Minibinder variants against a Pseudomonas HEAT repeat protein

The binder covered a mostly helical surface of a HEAT repeat domain-containing protein from Pseudomonas. One part of this surface was rich in aspartate and glutamate, while another combined threonine, leucine and methionine with flanking basic residues. Every structure here was computed, and each statement about binding is a prediction from a modelled interface rather than a measurement.

Target sequence: MFKEYEFLLDSIGSEDYWSDVGIDIAASKISQFDSLSWGELEYALSVKSEMWRGRCAESLGDSNDERALRILLALLKAEEESVVIHAIESIESIFLAGYIFDKSQAILALNEGFKEGNRTLKLMKTTLAKKLSE

Starting minibinder, 64 residues: RRNRLNRTYRLYLEALKLAGNAGTPEADEYLEELIKERNRFAAGTGVTPEAFDAFVQEVLRKFR

The two are predicted to dock like this:
Amino acid sequence: MFKEYEFLLDSIGSEDYWSDVGIDIAASKISQFDSLSWGELEYALSVKSEMWRGRCAESLGDSNDERALRILLALLKAEEESVVIHAIESIESIFLAGYIFDKSQAILALNEGFKEGNRTLKLMKTTLAKKLSE
Amino acid sequence: RRNRLNRTYRLYLEALKLAGNAGTPEADEYLEELIKERNRFAAGTGVTPEAFDAFVQEVLRKFR
């Protein structure tokens, strides 16, 4: 459950292994989350590192649970560019899989501004929001 | 399933950072093309893994 997921995201030292294998193991653990585990994940986002939150975002991209999308939309507000990029890509992955049933919240969140203006993030967000709107 | 080229995807993220931080009109053009090529690759339309990797490497060389 959440403790195994939490440890997994913390313990993988190799980015190659994380990308090749770790994401899929993490996604498998997420698919087995109960309501308590989802609540623990939501709290952890307020206290975890940039690296951990980025891995979290990556691991949510295969989930058909509405709580995965809700967390990804919250991660769009992160200060760290890497976390926001991973969230955008996972939202797109969920969309391509057909798991976004109510697009309006996602479109709204993607069109929200951010403080310092970042050309990359703005372009990625508006491109995905346009895709969802079609 | 996942449309990630594991190693190339990490390099793509680095290329996005470098082009985004450069702040020039030229860098903005590369940034737009990176996102376009990634989207075409993810959709399976006309971009091979090798072509995408080559473009990511070009941007890295340009802005490192």
């Amino acid at each position: 459950m959440f403790k195994e997921y939490e440890f997994l995201l913390d313990s993988i030292g190799s980015e190659d292994y994380w990308s090749d294998v770790g994401i899929d193991i993490a996604a498998s653990k997420i698919s087995q989350f109960d309501s308590l585990s989802w609540g623990e994940l939501e709290y952890a986002l307020s206290v975890k590192s940039e690296m951990w939150r980025g891995r979290c975002a990556e691991s949510l991209g295969d989930s058909n649970d509405e709580r995965a999308l809700r967390i990804l939309l919250a991660l769009l507000k992160a200060e760290e560019e890497s976390v926001v990029i991973h969230a955008i890509e996972s939202i797109e992955s969920i969309f391509l899989a057909g798991y976004i049933f109510d697009k309006s919240q996602a479109i709204l969140a993607l069109n929200e501004g951010f403080k310092e203006g970042n050309r990359t993030l703005k372009l990625m967000k508006t491109t995905l929001a346009k895709k969802l709107s079609e | 399933r996942r449309n990630r080229l594991n190693r190339t995807y990490r390099l793509y993220l680095e290329a996005l950072k470098l082009a985004g931080n450069a702040g020039t009109p030229e860098a903005d053009e590369y940034l737009e093309e990176l996102i376009k090529e990634r989207n075409r690759f993810a959709a399976g339309t006309g971009v091979t893994p090798e072509a995408f990797d080559a473009f990511v490497q070009e941007v890295l060389r340009k802005f490192r």

Round 1 made T45E in a binder loop, where Thr45 had no lasting contact with the target. Predicted affinity increased greatly, and the edit was kept. Glu45 found no steady partner in this model either, and binder Arg2 lost its contacts with target Ile23, Asp24 and Asp62, so the contacts did not explain the gain.

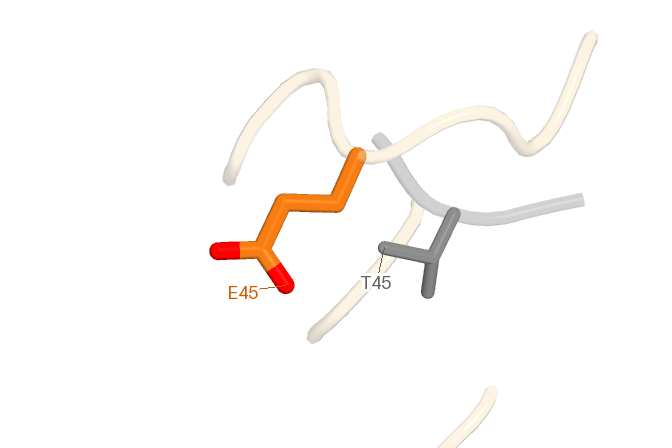
T45E, with no target residue near enough to draw; close-ups show the old side chain in gray, the new one in orange and target residues in blue. The close-ups each come from a single predicted structure, whose polar contacts are dashed; a bond that most other predictions lack is treated as absent in the text.

Round 2 tried L31N in the binder's second helix, where Leu31 lay against target Thr120 and Leu123. Predicted binding was weaker than for the best design so far, and leucine stayed. Asn31 hydrogen-bonded to Thr120 but lost Leu123, suggesting that a polar bond was a poor trade for nonpolar contact on this patch.

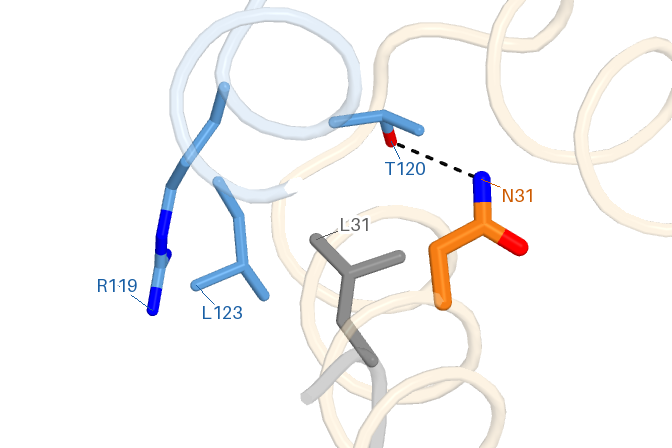
L31N beside target Arg119, Thr120 and Leu123.

Round 3 reversed a charge near the binder's N-terminus with R2E. Arg2 had donated a hydrogen bond to the backbone of target Glu58. The modelled interface deteriorated sharply, and the edit was dropped. The variant could not be placed reliably on the target, though repulsion between glutamate and this acidic region was a plausible cause.

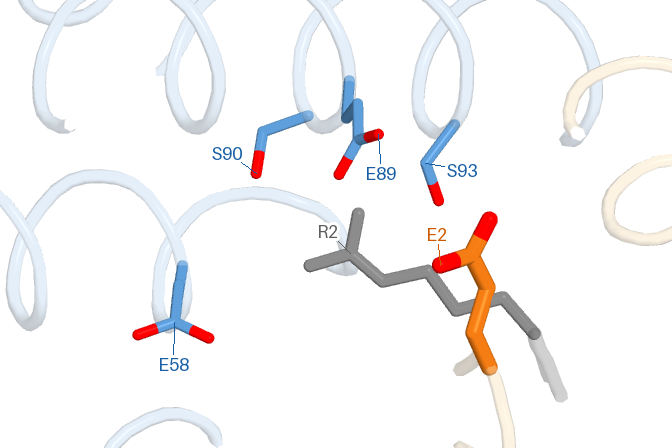
R2E with target Glu58, Glu89, Ser90 and Ser93.

In round 4, I35V shortened a second-helix side chain that rested on target Leu123 and Met124. Predicted affinity decreased, so isoleucine remained. Val35 kept Leu123 but exchanged Met124 for target Thr127, while binder Asn39 came away from target Glu92. The cost may have come from this shift in packing.

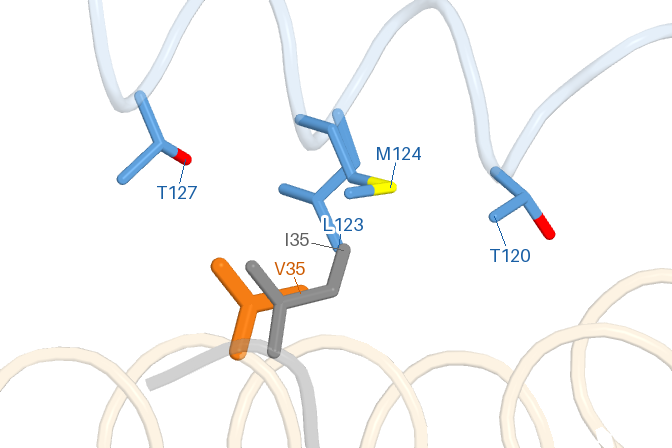
I35V among target Thr120, Leu123, Met124 and Thr127.

Round 5 introduced A43L in the second helix, where Ala43 only grazed target Leu96. The edit was expected to hurt and was set aside. Leu43 did settle against Leu96, but target Glu89 lost a hydrogen bond from binder Tyr9 and packing from binder Arg38. The added bulk may have disturbed more useful contacts than it made.

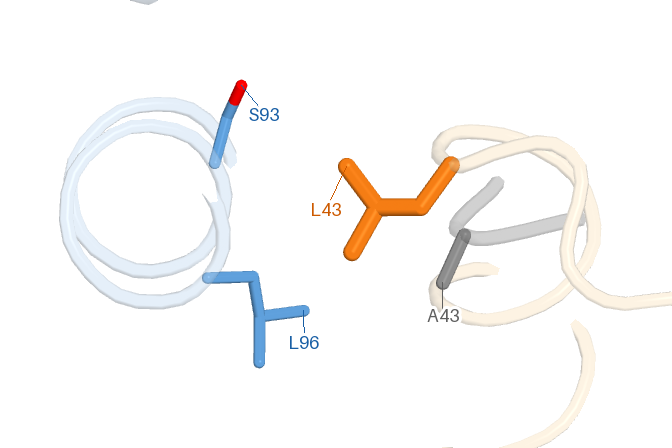
A43L near target Ser93 and Leu96.

Round 6 tested N39A, trimming a second-helix asparagine that leaned on target Glu92. The modelled interface improved, and the edit joined T45E in the best design so far. Ala39 hardly reached Glu92, but binder Asp28 gained packing against target Arg119, as did binder Ile35 against target Thr127. A smaller residue probably let the helix sit more snugly, despite the loss of a backbone hydrogen bond between binder Leu16 and target Thr120.

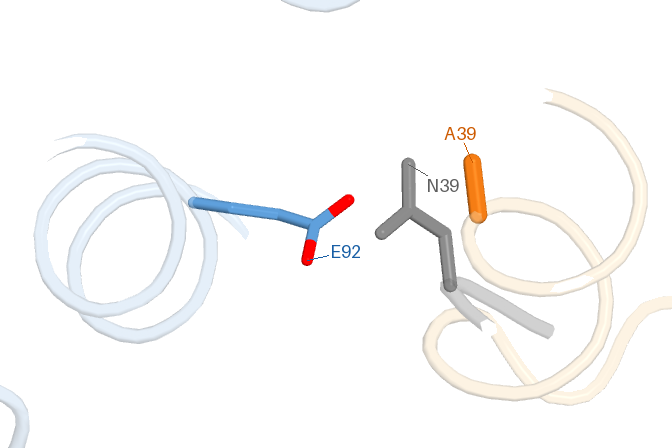
N39A next to target Glu92.

Round 7 repeated I35V, with binder Ile35 now touching target Leu123, Met124 and Thr127. Predicted binding was about the same, and the edit was not adopted. Val35 held all of those contacts. The contrast with round 4 suggested that valine's cost depended on its neighbour, since it kept Met124 when binder position 39 was alanine.

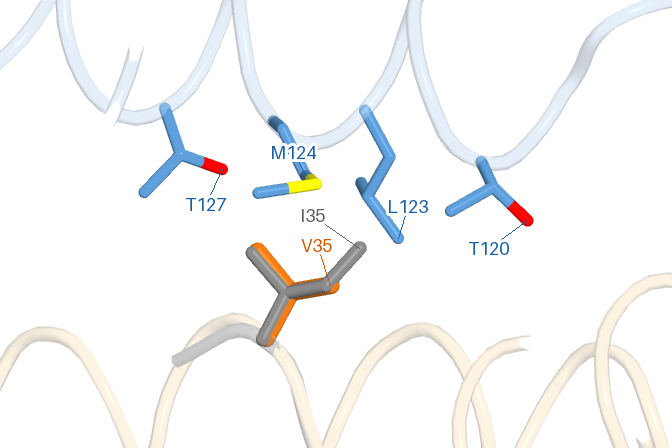
I35V in the Ala39 binder, with target Thr120, Leu123, Met124 and Thr127.

Round 8 made R1K at the binder's N-terminus, where Arg1 brushed target Asp62. Predicted affinity hardly moved, and arginine stayed. Lys1 lay more fully against Asp62, but swapping one positive residue for another at the chain end apparently mattered little.

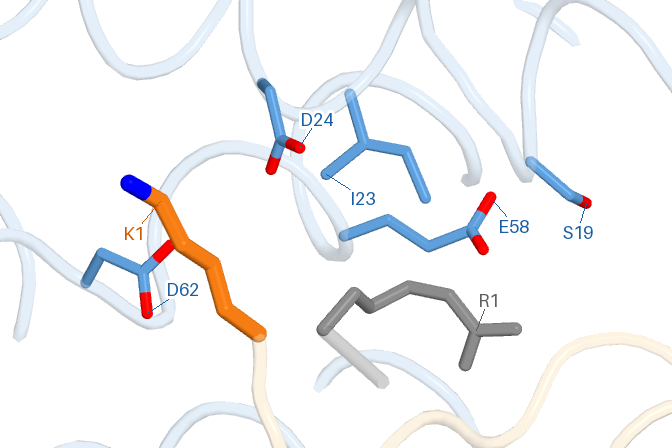
R1K with target Ser19, Ile23, Asp24, Glu58 and Asp62.

In round 9, G20E added a side chain to the binder's first helix, where Gly20 had scarcely met target Thr120. Predicted binding was stronger, and the edit was carried forward with N39A/T45E. Glu20 hydrogen-bonded to Thr120 and to the backbone of target Arg119, and binder Ile35 also reached Thr120. These gains, perhaps aided by replacing a helix-weakening glycine, seemed to outweigh the nearby negative charge of target Glu81.

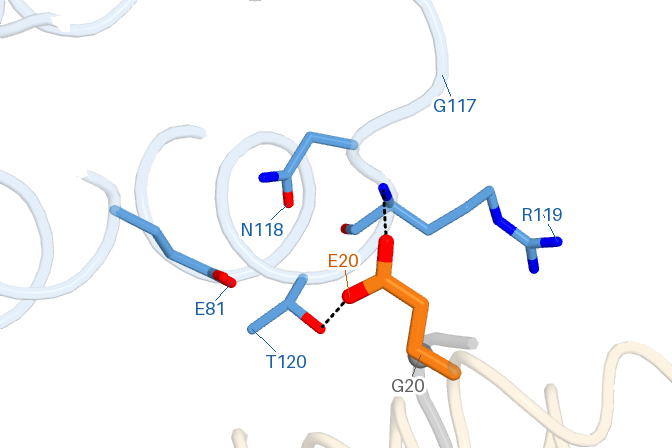
G20E beside target Glu81, Gly117, Asn118, Arg119 and Thr120.

Round 10 tried L16P in the first helix, where Leu16 rested on target Thr120. Predicted affinity decreased steeply, and the edit was discarded. Pro16 still touched Thr120 and binder Glu20 gained contacts, but the hydrogen bonds from binder Asn6 to target Asp20 and from binder Tyr9 to target Glu89 disappeared. Proline lacks a backbone amide hydrogen and probably distorted the helix carrying those residues.

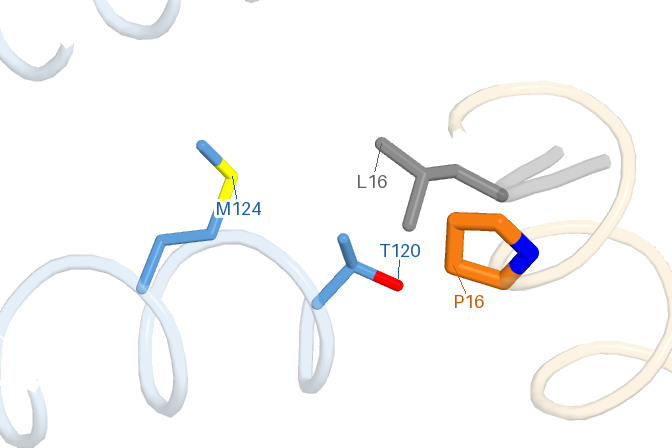
L16P with target Thr120 and Met124.

Round 11 made A39H, where binder Ala39 lightly touched target Glu92 and Thr127. The modelled interface deteriorated, so alanine was retained. His39 hydrogen-bonded to Glu92 and reached target Lys131, but binder Ile35 lost target Thr120. With both asparagine and histidine ranking below alanine, leaving room here seemed more useful than making direct contacts.

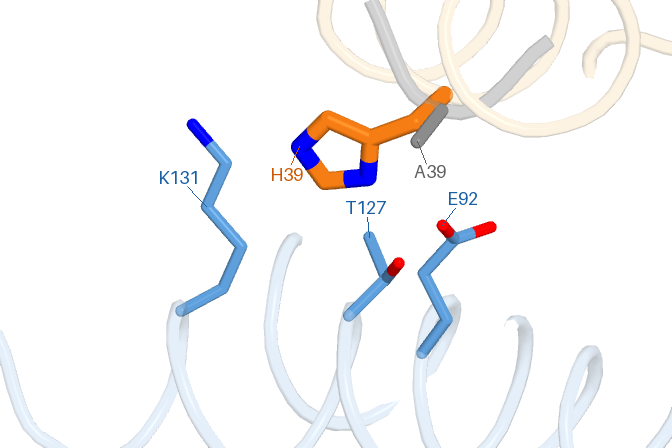
A39H near target Glu92, Thr127 and Lys131.

Round 12 tested R38Y in the second helix, where Arg38 formed salt bridges with target Glu89 and Glu92. Predicted binding was much weaker, and arginine stayed. Tyr38 touched and hydrogen-bonded to Glu89, but the salt bridges were gone, as was the bond from binder Tyr9 to Glu89. A neutral ring apparently could not replace a positive charge beside these acids.

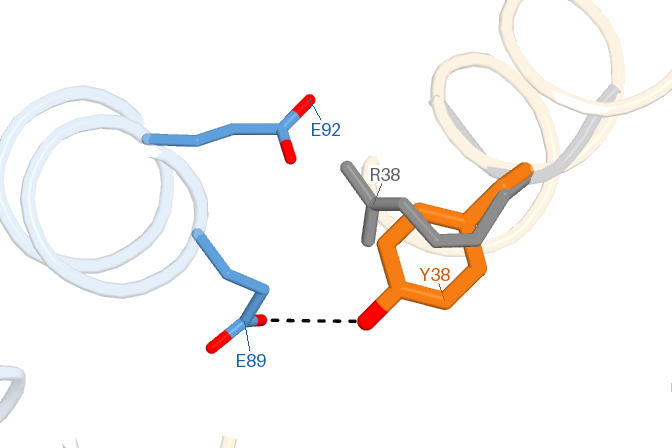
R38Y facing target Glu89 and Glu92.

In round 13, E45S replaced the binder's loop glutamate, which by then formed a salt bridge with target Lys131. The edit was expected to hurt considerably and was rejected. Ser45, like the original threonine, had no stable partner. Glutamate's reach and charge were its likely advantage, although the bridge had not appeared in round 1.

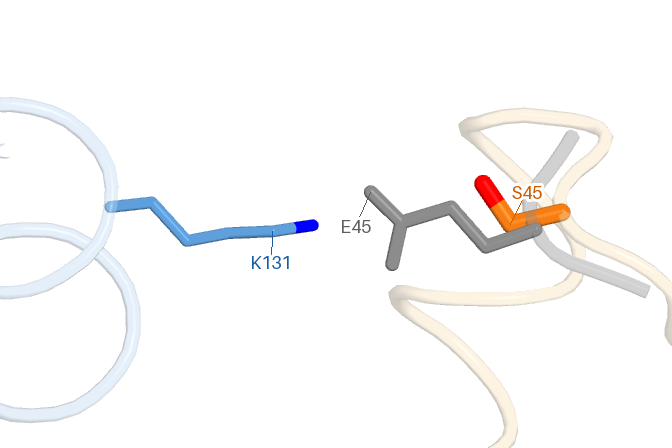
E45S with target Lys131.

Round 14 tried R1P, with binder Arg1 just skimming target Asp62 and Ser93. Predicted affinity was essentially unchanged, and the edit was left out. Pro1 made no persistent contact, while binder Glu20 gained a backbone hydrogen bond to target Arg119. Together with R1K, this suggested that the first side chain contributed little.

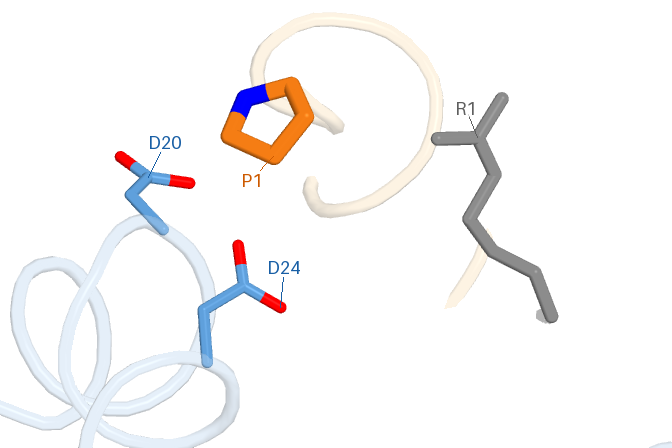
R1P, with the old binder laid onto the new pose and target Asp20 and Asp24 drawn.

Round 15 made I35Y, where binder Ile35 nestled among target Thr120, Leu123, Met124 and Thr127. The modelled interface deteriorated severely, and isoleucine was kept. No dependable binding arrangement emerged from which to read contacts. The ring was probably too large for a site that accommodated isoleucine and sometimes valine.

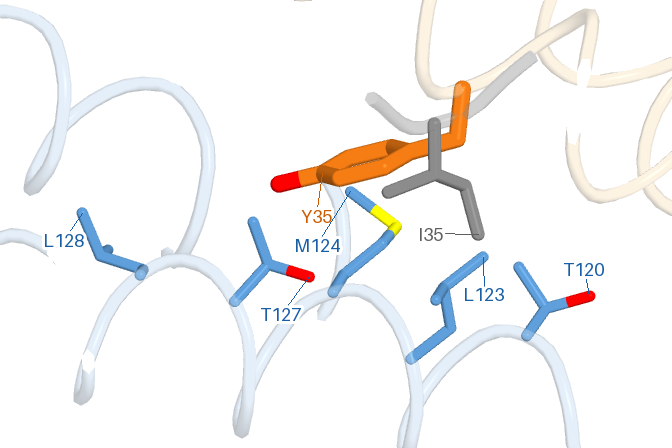
I35Y among target Thr120, Leu123, Met124, Thr127 and Leu128.

Round 16 tested D28F in the second helix, where Asp28 lay against target Arg119 and formed a salt bridge with it. Predicted binding stayed about level, and aspartate remained. Phe28 kept the packing without the bridge, binder Glu20 gained contacts with target Asn118, Arg119 and Thr120 while moving clear of target Glu81, and binder Asn6 lost target Ser19. These changes may have cancelled out.

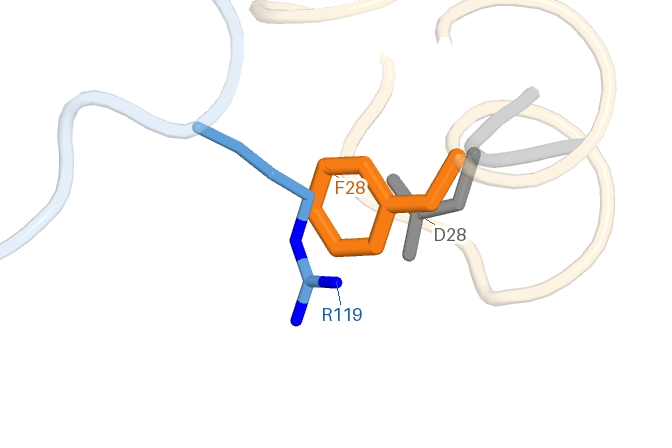
D28F beside target Arg119.

The best design overall carried G20E/N39A/T45E. Its interface was modelled with confidence, and its predicted binding was far stronger than that of the start.

Final sequence: RRNRLNRTYRLYLEALKLAENAGTPEADEYLEELIKERARFAAGEGVTPEAFDAFVQEVLRKFR

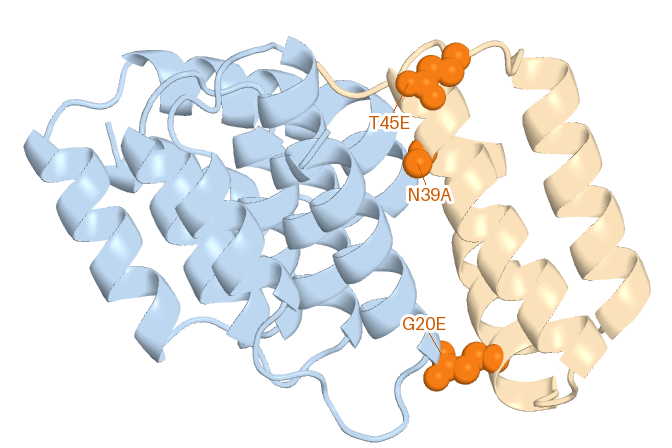
The final complex, with the target in pale blue, the binder in pale orange and the G20E/N39A/T45E side chains as orange spheres.

Against this target, the predictions favored complementary charges. Binder Arg2, Arg10 and Arg38 paired with target Glu58, Asp16 and the Glu89 and Glu92 pair, respectively, and binder Glu45 paired with target Lys131. Binder Glu20 supplied hydrogen bonds at target Arg119 and Thr120, as binder Asn6 and Tyr9 did at target Asp20 and Glu89, though Asn6, Tyr9 and Arg10 were never edited. On the target helix from Thr120 to Thr127, the models favored medium-sized aliphatic side chains, binder Leu16, Leu31 and Ile35, with small alanines nearby at binder positions 39 and 43.

Binder positions 1 and 28 tolerated the edits tried. The predictions argued against an acid at binder position 2, loss of charge at 38 or 45, proline at 16, a short polar residue at 31, an aromatic ring at 35, and extra bulk at 39 or 43.